# Side-chain swaps in an antibody Fv against a phosphopantetheine-containing protein

The target is a phosphopantetheine-containing protein from Hyphomicrobiales.

Target sequence: MSDDIETSTIALIASAGEIKADQITRDTELAELEIDSLVLTEVVMDIEDEHDIEVDLNTAEAWESLKTVGDIVDLVKKLVAAKT

Starting Fv, with heavy (HC) and light (LC) chains each numbered sequentially: VH: EVQLVESGGGLVQPGRSLRLSCTASGFTSEKHAMSWVRQAPGKGLEWVAEIALGGGEEHTEYAESVKGRFTISRDDSKSIVYLQMNSLRTEDTALYYCTREKVFLVPATGEIYFRMDVWGKGTTVTVSS VL: DIQMTQSPSSVSASVGDRVTITCRASQSISNSLNWYQQKPGKAPKLLIYAANRLQSGVPSRFSGSGSGTDFTLTISSLQPEDFASYFCQQAYSNRYTFGGGTKVEME

This is the structural model for those sequences.
Amino acid sequence: MSDDIETSTIALIASAGEIKADQITRDTELAELEIDSLVLTEVVMDIEDEHDIEVDLNTAEAWESLKTVGDIVDLVKKLVAAKT
Amino acid sequence: EVQLVESGGGLVQPGRSLRLSCTASGFTSEKHAMSWVRQAPGKGLEWVAEIALGGGEEHTEYAESVKGRFTISRDDSKSIVYLQMNSLRTEDTALYYCTREKVFLVPATGEIYFRMDVWGKGTTVTVSS
Amino acid sequence: DIQMTQSPSSVSASVGDRVTITCRASQSISNSLNWYQQKPGKAPKLLIYAANRLQSGVPSRFSGSGSGTDFTLTISSLQPEDFASYFCQQAYSNRYTFGGGTKVEME
Repeated sequence: MSDDIETSTIALIASAGEIKADQITRDTELAELEIDSLVLTEVVMDIEDEHDIEVDLNTAEAWESLKTVGDIVDLVKKLVAAKT
Repeated sequence: EVQLVESGGGLVQPGRSLRLSCTASGFTSEKHAMSWVRQAPGKGLEWVAEIALGGGEEHTEYAESVKGRFTISRDDSKSIVYLQMNSLRTEDTALYYCTREKVFLVPATGEIYFRMDVWGKGTTVTVSS
Repeated sequence: DIQMTQSPSSVSASVGDRVTITCRASQSISNSLNWYQQKPGKAPKLLIYAANRLQSGVPSRFSGSGSGTDFTLTISSLQPEDFASYFCQQAYSNRYTFGGGTKVEME
């Protein structure tokens, strides 16, 4: 069984980067997908909407914390764990 | 729009039971932890119970003053949160509010913060002989 | 449980005054501190979360500061609609607790 959170998050990133989900792994860098700060903001907004939460992207440290697909997956996993 | 409406309050004798309901509308309630907060007449706020996502006993927390007597539960298909209050005491007399909790996630530090961003108008419970 | 000690219990103030309310936790709660406003006969309303974050729709004259054990809510220039009770609340532990409240009333 694949990880449902990982699978759904990868699908969201794949849609935003206009690439097939099966070409993405946790180790894939967002820069490799040409996901810039605008597209990444849209991805985070989609996560905010899907889970009805607020995410702080107002610091340089936040942007530095989100380099790979795995970073975003782990963010969502942490959110889900905190809500259960 | 976004709304919480409590019901089921009333006047009961000590030792009796009462069940409160909180009906949520205008948002997807199963995405939120929900709490009950009470306020005795002329007094401050006291958190009573919380139910997180998942709906089982491992997803609930209680104030020490009510643990063992009160049970929080949820029916996500109806968007309703319940508070079953058993063995009621006069000190349980209060206005009972239902609240929605919201998450603030800080990716830079991994910190997660909670707040009660939506409150109902409350339902009054009076426990008196 | 984490005890929240709020002071003062009441303050008399005039429109235009700067009002400061303090809240102290019995142990460090990091930034997990919220502030609520409650007007007579009304439900509480969230003002500040995560110690210093302003809730959407709340006027900028409200601000929060502090971390760890000592926290402050400041109203920079009191308006007529700000006469109310204010409560701090820790959200650090699994069992939330509120301060005793501060009533801000007209002098």

None of these binders has been made or assayed, so all structures and binding effects are predictions.

## HC Leu105 to Phe

Once HC Leu105 becomes Phe, the binder is predicted to grip far more loosely than the starting design, our running best. This CDR-H3 Leu rests against target Val55 and Leu75 while its backbone hydrogen-bonds with target Glu54 and Asp56. Phe keeps those bonds but trades Val55 for target Leu79, which HC Val103 stops touching. The ring probably crowds its neighbor, and Leu stays.

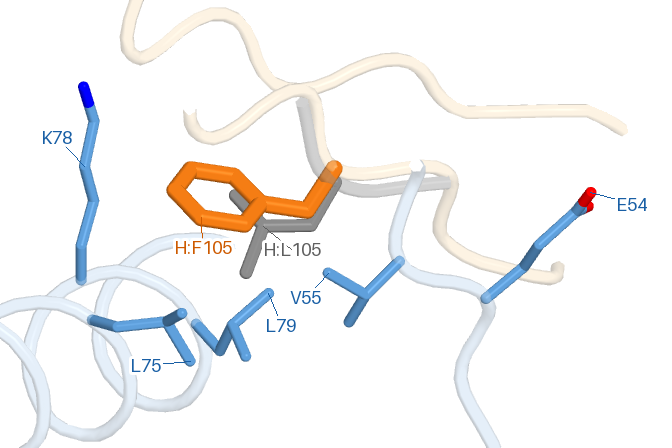
HC Leu105 to Phe near target Val55, Leu75 and Leu79, with the old side chain gray, the new one orange and target residues blue. The close-ups each come from a single predicted structure, whose polar contacts are dashed; the text follows the consensus of the predictions, so the two can differ.

## HC Lys102 to Arg and HC Val106 to Ile

Within the binder, changing HC Lys102 to Arg and HC Val106 to Ile decreases predicted affinity. Arg preserves the salt bridge to target Asp52 and adds hydrogen bonds to the nearby backbone, but gives up packing against target Ile53. HC 106 only grazes target Asp56 either way. The lost packing may matter, though neither swap is tested alone. Both are dropped.

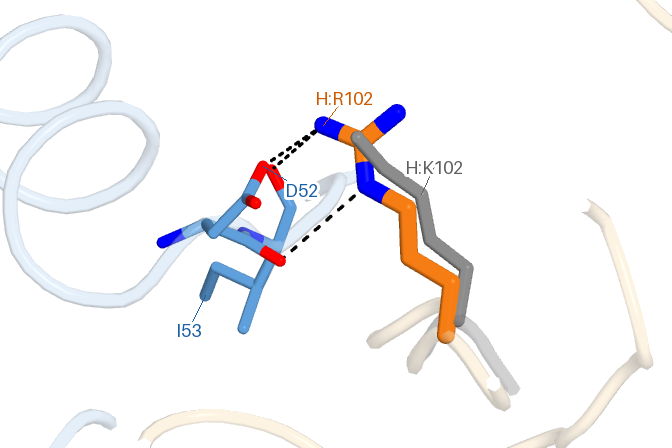
HC Lys102 to Arg beside target Asp52 and Ile53.

## HC Phe104 to Arg

Now, with HC Phe104 to Arg, modelled binding gets much worse. Phe lies against target Glu54 and Asp56, so a positive charge looks tempting. However, the mutant yields no reliable bound structure, leaving no new contacts to explain the drop. Phe stays.

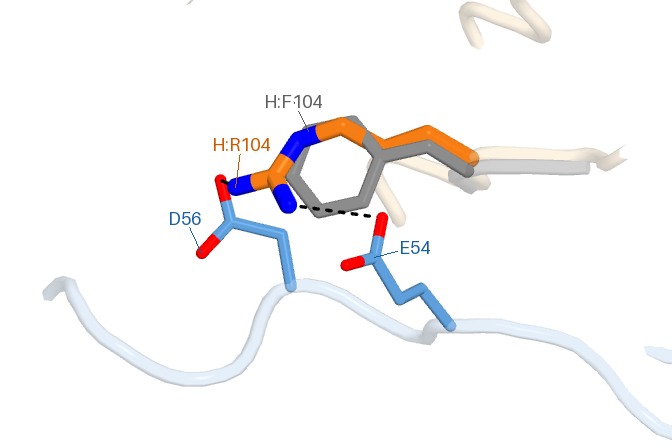
HC Phe104 to Arg beside target Glu54 and Asp56.

## HC Leu53 to Phe and HC Arg115 to Glu

Swap HC Leu53 to Phe and HC Arg115 to Glu, and you get a far weaker predicted binder. Leu53, in CDR-H2, touches target Lys83 and Thr84, while Arg115 pairs with target Glu54. The mutant cannot be placed with confidence. Turning a salt bridge into two facing acids is a plausible cause, but the Phe could contribute too. Neither is kept.

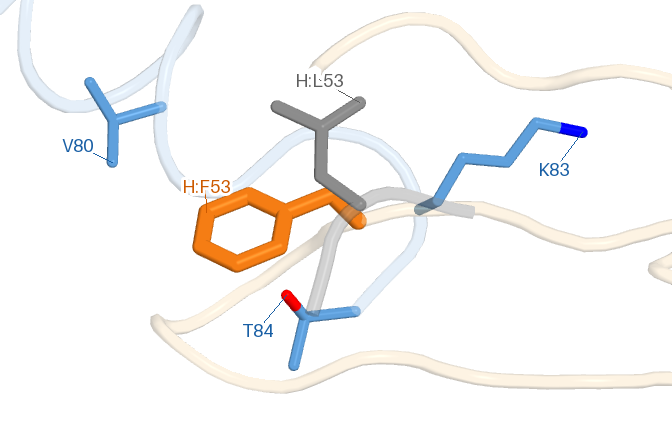
HC Leu53 to Phe near target Val80, Lys83 and Thr84.

## HC Val103 to Asn

Here HC Val103 to Asn lowers computed binding. Val nestles among target Ile53, Leu79 and Lys83. Asn retains the first two and the backbone pairing with target Glu54, while contacts around Lys83 rearrange. An amide probably pays to shed water in this greasy spot, so Val remains.

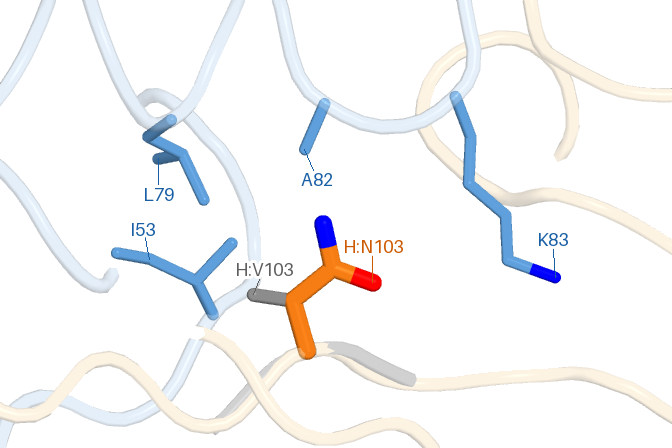
HC Val103 to Asn among target Ile53, Leu79, Ala82 and Lys83.

## HC Pro107 to Leu

HC Pro107 to Leu has essentially no effect on predicted binding. Pro contacts target Val55, Asp56 and Leu75. Leu keeps Leu75, reaches target Ala62 and Leu66, and bonds backbone to backbone with Asp56, but the Val55 contact goes and HC Leu105 loses Leu75. Gains and losses seem to cancel, and the running best stands.

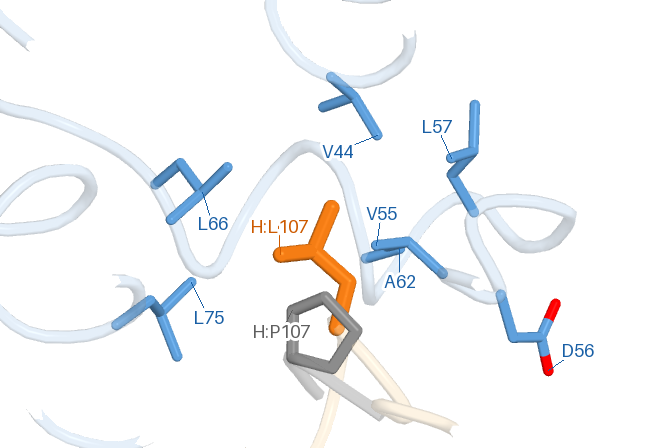
HC Pro107 to Leu amid target Val55, Asp56, Ala62, Leu66 and Leu75.

## HC Lys31 to Leu and HC Val103 to Ile

Once HC Lys31 goes to Leu and HC Val103 to Ile, the binder is expected to grip more tightly than the running best. In CDR-H1, Leu exchanges a hydrogen bond to the backbone of target Glu50 for packing against target His51. Ile keeps Val's partners, and its extra carbon may fill the space better. HC Pro107 also gains a backbone hydrogen bond to target Ser65. The credit cannot be divided, and both swaps carry forward.

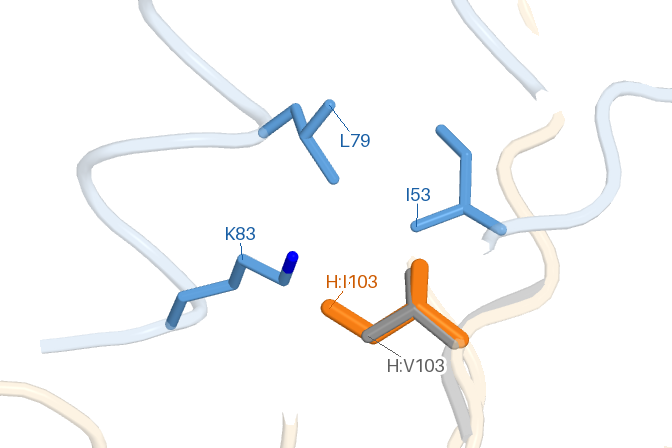
HC Val103 to Ile among target Ile53, Leu79 and Lys83.

## HC Phe104 to Leu

Within the binder, the HC Phe104 to Leu change leaves predicted affinity about the same. Leu still touches target Glu54 but misses Asp56. Neighboring binder residues lose contact with target Ile53 and Val55 and gain it with Ala62. An aromatic ring apparently isn't essential here, though the running best keeps Phe.

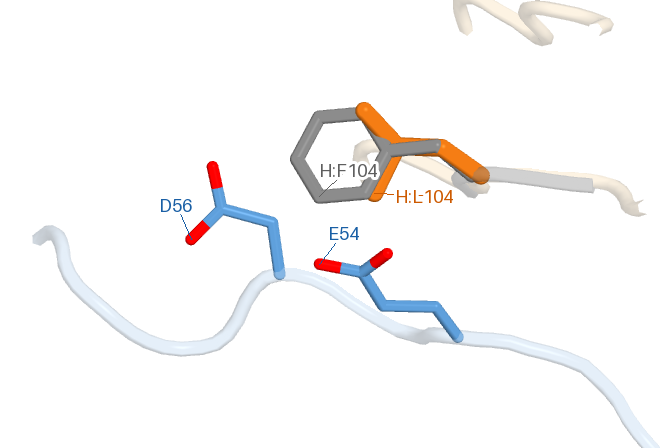
HC Phe104 to Leu beside target Glu54 and Asp56.

## HC Ala52 to Gly and LC Arg53 to Asn

Now, when it comes to HC Ala52 to Gly with LC Arg53 to Asn, computed binding gets better. Ala sits against target Thr84, whereas Gly merely brushes target Lys83. In CDR-L2, Asn gives up Arg's salt bridge to target Asp56 and finds no lasting partner. These contacts don't explain the gain, but the pair joins the running best.

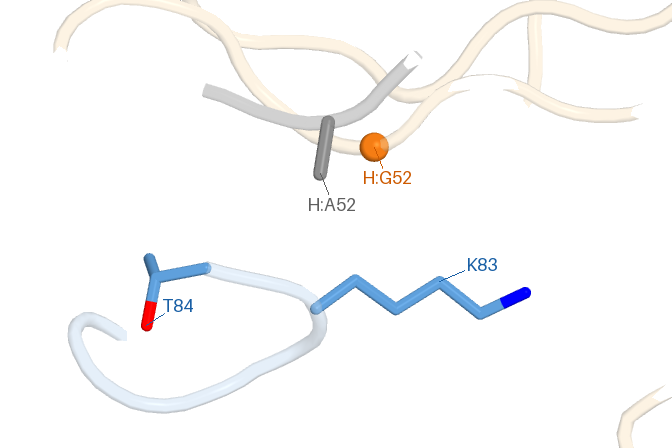
HC Ala52 to Gly near target Lys83 and Thr84.

## HC Glu57 to Ile

Swap HC Glu57 to Ile and the mutant is predicted to bind much like the running best. Both side chains only skim target Thr84, which suggests this edge position contributes little. HC Leu53 loses its packing against target Lys83 at no evident cost. Glu stays.

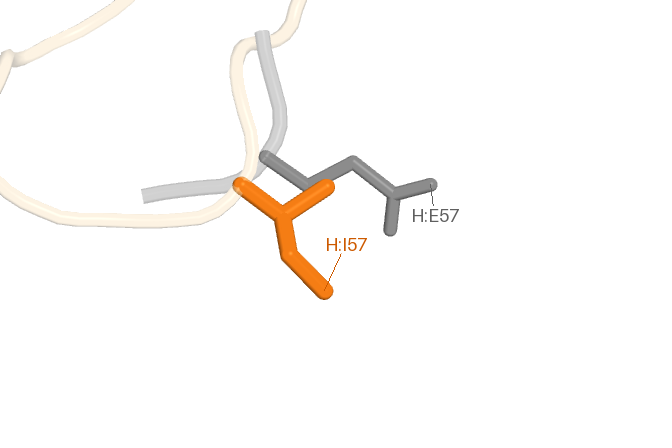
HC Glu57 to Ile, with no target residue close enough to draw.

## HC Leu31 to Thr and HC Val106 to Leu

Here HC Leu31 to Thr plus HC Val106 to Leu sharply lowers modelled binding. The smaller Thr hardly reaches target His51. Leu106 presses against target Asp56, which Val only grazes, while HC Pro107 loses that contact and HC Gly110 loses its hydrogen bond to target Lys78. Either lost CDR-H1 packing or a disturbed CDR-H3 could be responsible, and both swaps are discarded.

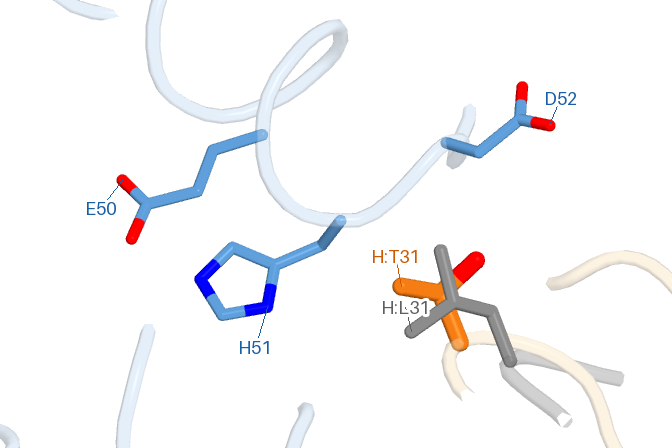
HC Leu31 to Thr near target Glu50, His51 and Asp52.

## HC Leu53 to Arg

HC Leu53 to Arg improves predicted binding. Arg preserves Leu's packing and backbone pairing with target Lys83, then adds hydrogen bonds to the backbone of target Leu79 and Ala82. HC Ala33 also comes against Lys83. The site lies at the C-terminal end of a target helix, where exposed carbonyls likely welcome a positively charged donor. Arg carries forward.

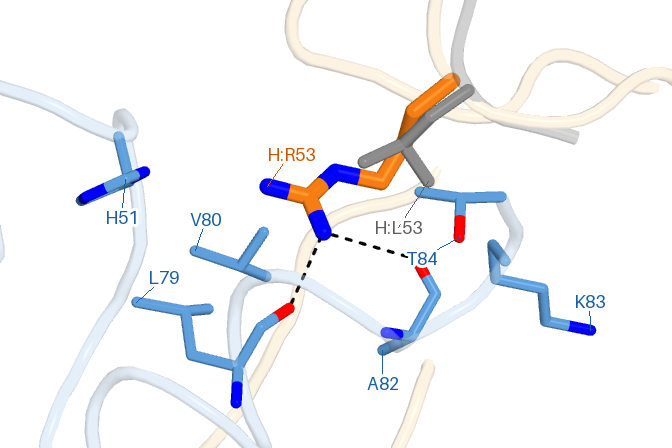
HC Leu53 to Arg near target Leu79, Ala82 and Lys83.

## HC Arg100 to His and HC Gly110 to Asp

Once HC Arg100 becomes His and HC Gly110 becomes Asp, the predicted grip is far looser. Asp gains packing and a salt bridge with target Lys78, but His reduces the salt bridge with target Asp52 to a hydrogen bond. HC His32 also loses its hydrogen bond to Asp52, and HC Leu31 leaves target His51. These losses may outweigh the new charge pair, or the loop may need glycine's flexibility. Neither swap is kept.

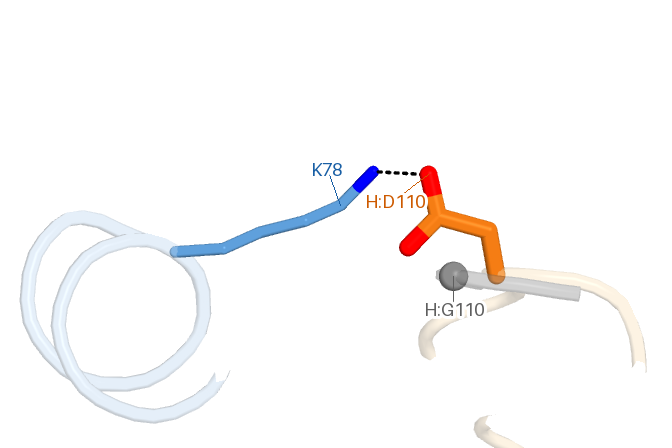
HC Gly110 to Asp beside target Lys78.

## HC Pro107 to Tyr and HC Ala108 to Asn

Within the binder, changing HC Pro107 to Tyr and HC Ala108 to Asn greatly decreases computed affinity. Tyr reaches target Leu57 and Ala62 but abandons Leu75. Asn loses target Glu61 and takes over the backbone hydrogen bond to target Ser65. Since Leu is tolerated at HC 107 in an earlier mutant, losing proline alone is an unlikely explanation. The two larger, more polar residues may fit poorly, and both are dropped.

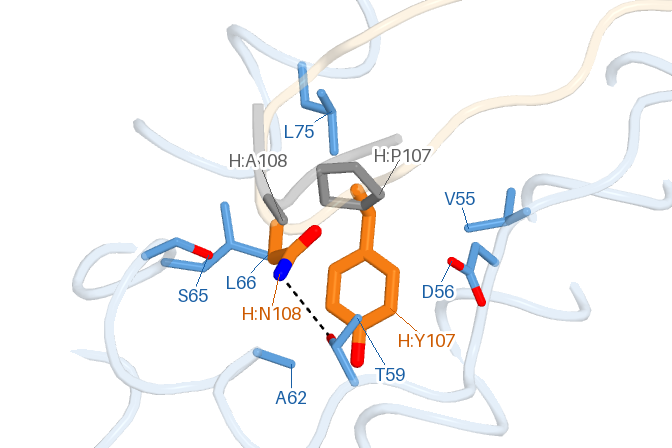
HC Pro107 to Tyr and HC Ala108 to Asn near target Val55, Ala62, Ser65, Leu66 and Leu75.

## HC Arg53 to Pro and HC Ile112 to Trp

Now, with HC Arg53 to Pro and HC Ile112 to Trp, predicted binding gets much worse. Pro still touches target Lys83 but, having no donor groups, loses the hydrogen bonds to target Leu79, Ala82 and Lys83. Trp contacts target Lys78 and Ala82 just as Ile does. The missing bonds are the likelier cause, although Trp's bulk may share the blame. The running best stands.

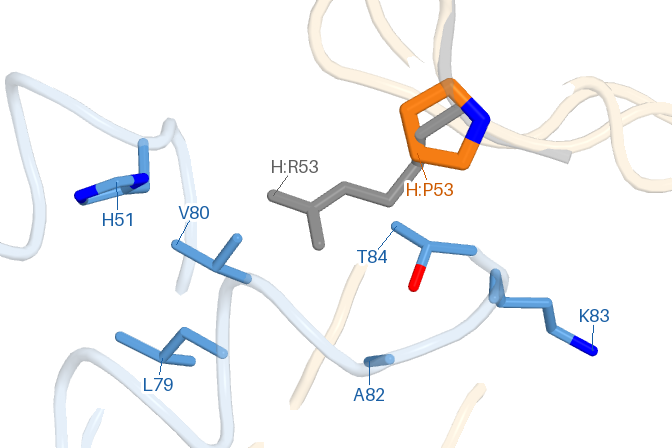
HC Arg53 to Pro near target Leu79, Ala82 and Lys83.

## The overall best design

The best design combines HC Lys31 to Leu, HC Ala52 to Gly, HC Leu53 to Arg, HC Val103 to Ile and LC Arg53 to Asn. It is predicted to bind far better than the start, with a confidently modelled interface.

Final sequence: VH: EVQLVESGGGLVQPGRSLRLSCTASGFTSELHAMSWVRQAPGKGLEWVAEIGRGGGEEHTEYAESVKGRFTISRDDSKSIVYLQMNSLRTEDTALYYCTREKIFLVPATGEIYFRMDVWGKGTTVTVSS VL: DIQMTQSPSSVSASVGDRVTITCRASQSISNSLNWYQQKPGKAPKLLIYAANNLQSGVPSRFSGSGSGTDFTLTISSLQPEDFASYFCQQAYSNRYTFGGGTKVEME

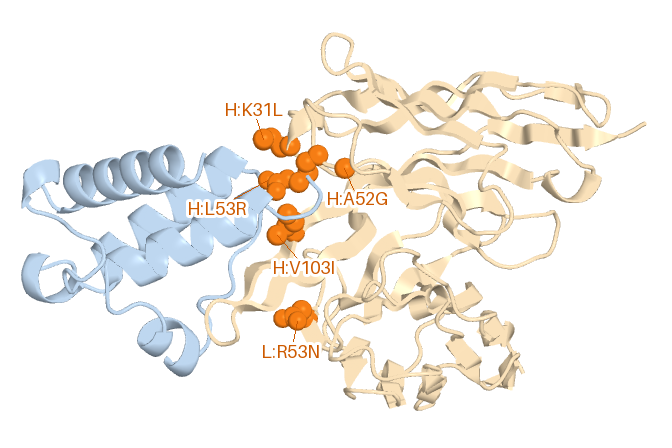
The whole final complex, with the target pale blue, the binder pale orange and side chains that differ from the start as orange spheres.

## What this target wants from a binder

The predictions favor a CDR-H3 that pairs its backbone with target Glu54 and Asp56 and covers target Ile53, Val55, Leu75 and Leu79 with moderately sized nonpolar side chains. That means Ile at HC 103, Leu at HC 105 and Pro or Leu at HC 107, with Phe or Leu alongside at HC 104.

Around that core, they favor HC Arg100 and Lys102 facing target Asp52, HC Arg115 facing target Glu54, and HC Leu31 against target His51. HC Arg53, bonding to the end of the target helix, is the one gain traced to a single swap. The LC Arg53 salt bridge appears dispensable, at least alongside HC Gly52.

They argue against Asn at HC 103, Arg at HC 104 and Phe at HC 105. Paired swaps also cast doubt on Pro at HC 53, His at HC 100, Glu at HC 115 and bulkier polar residues across HC 107 and 108.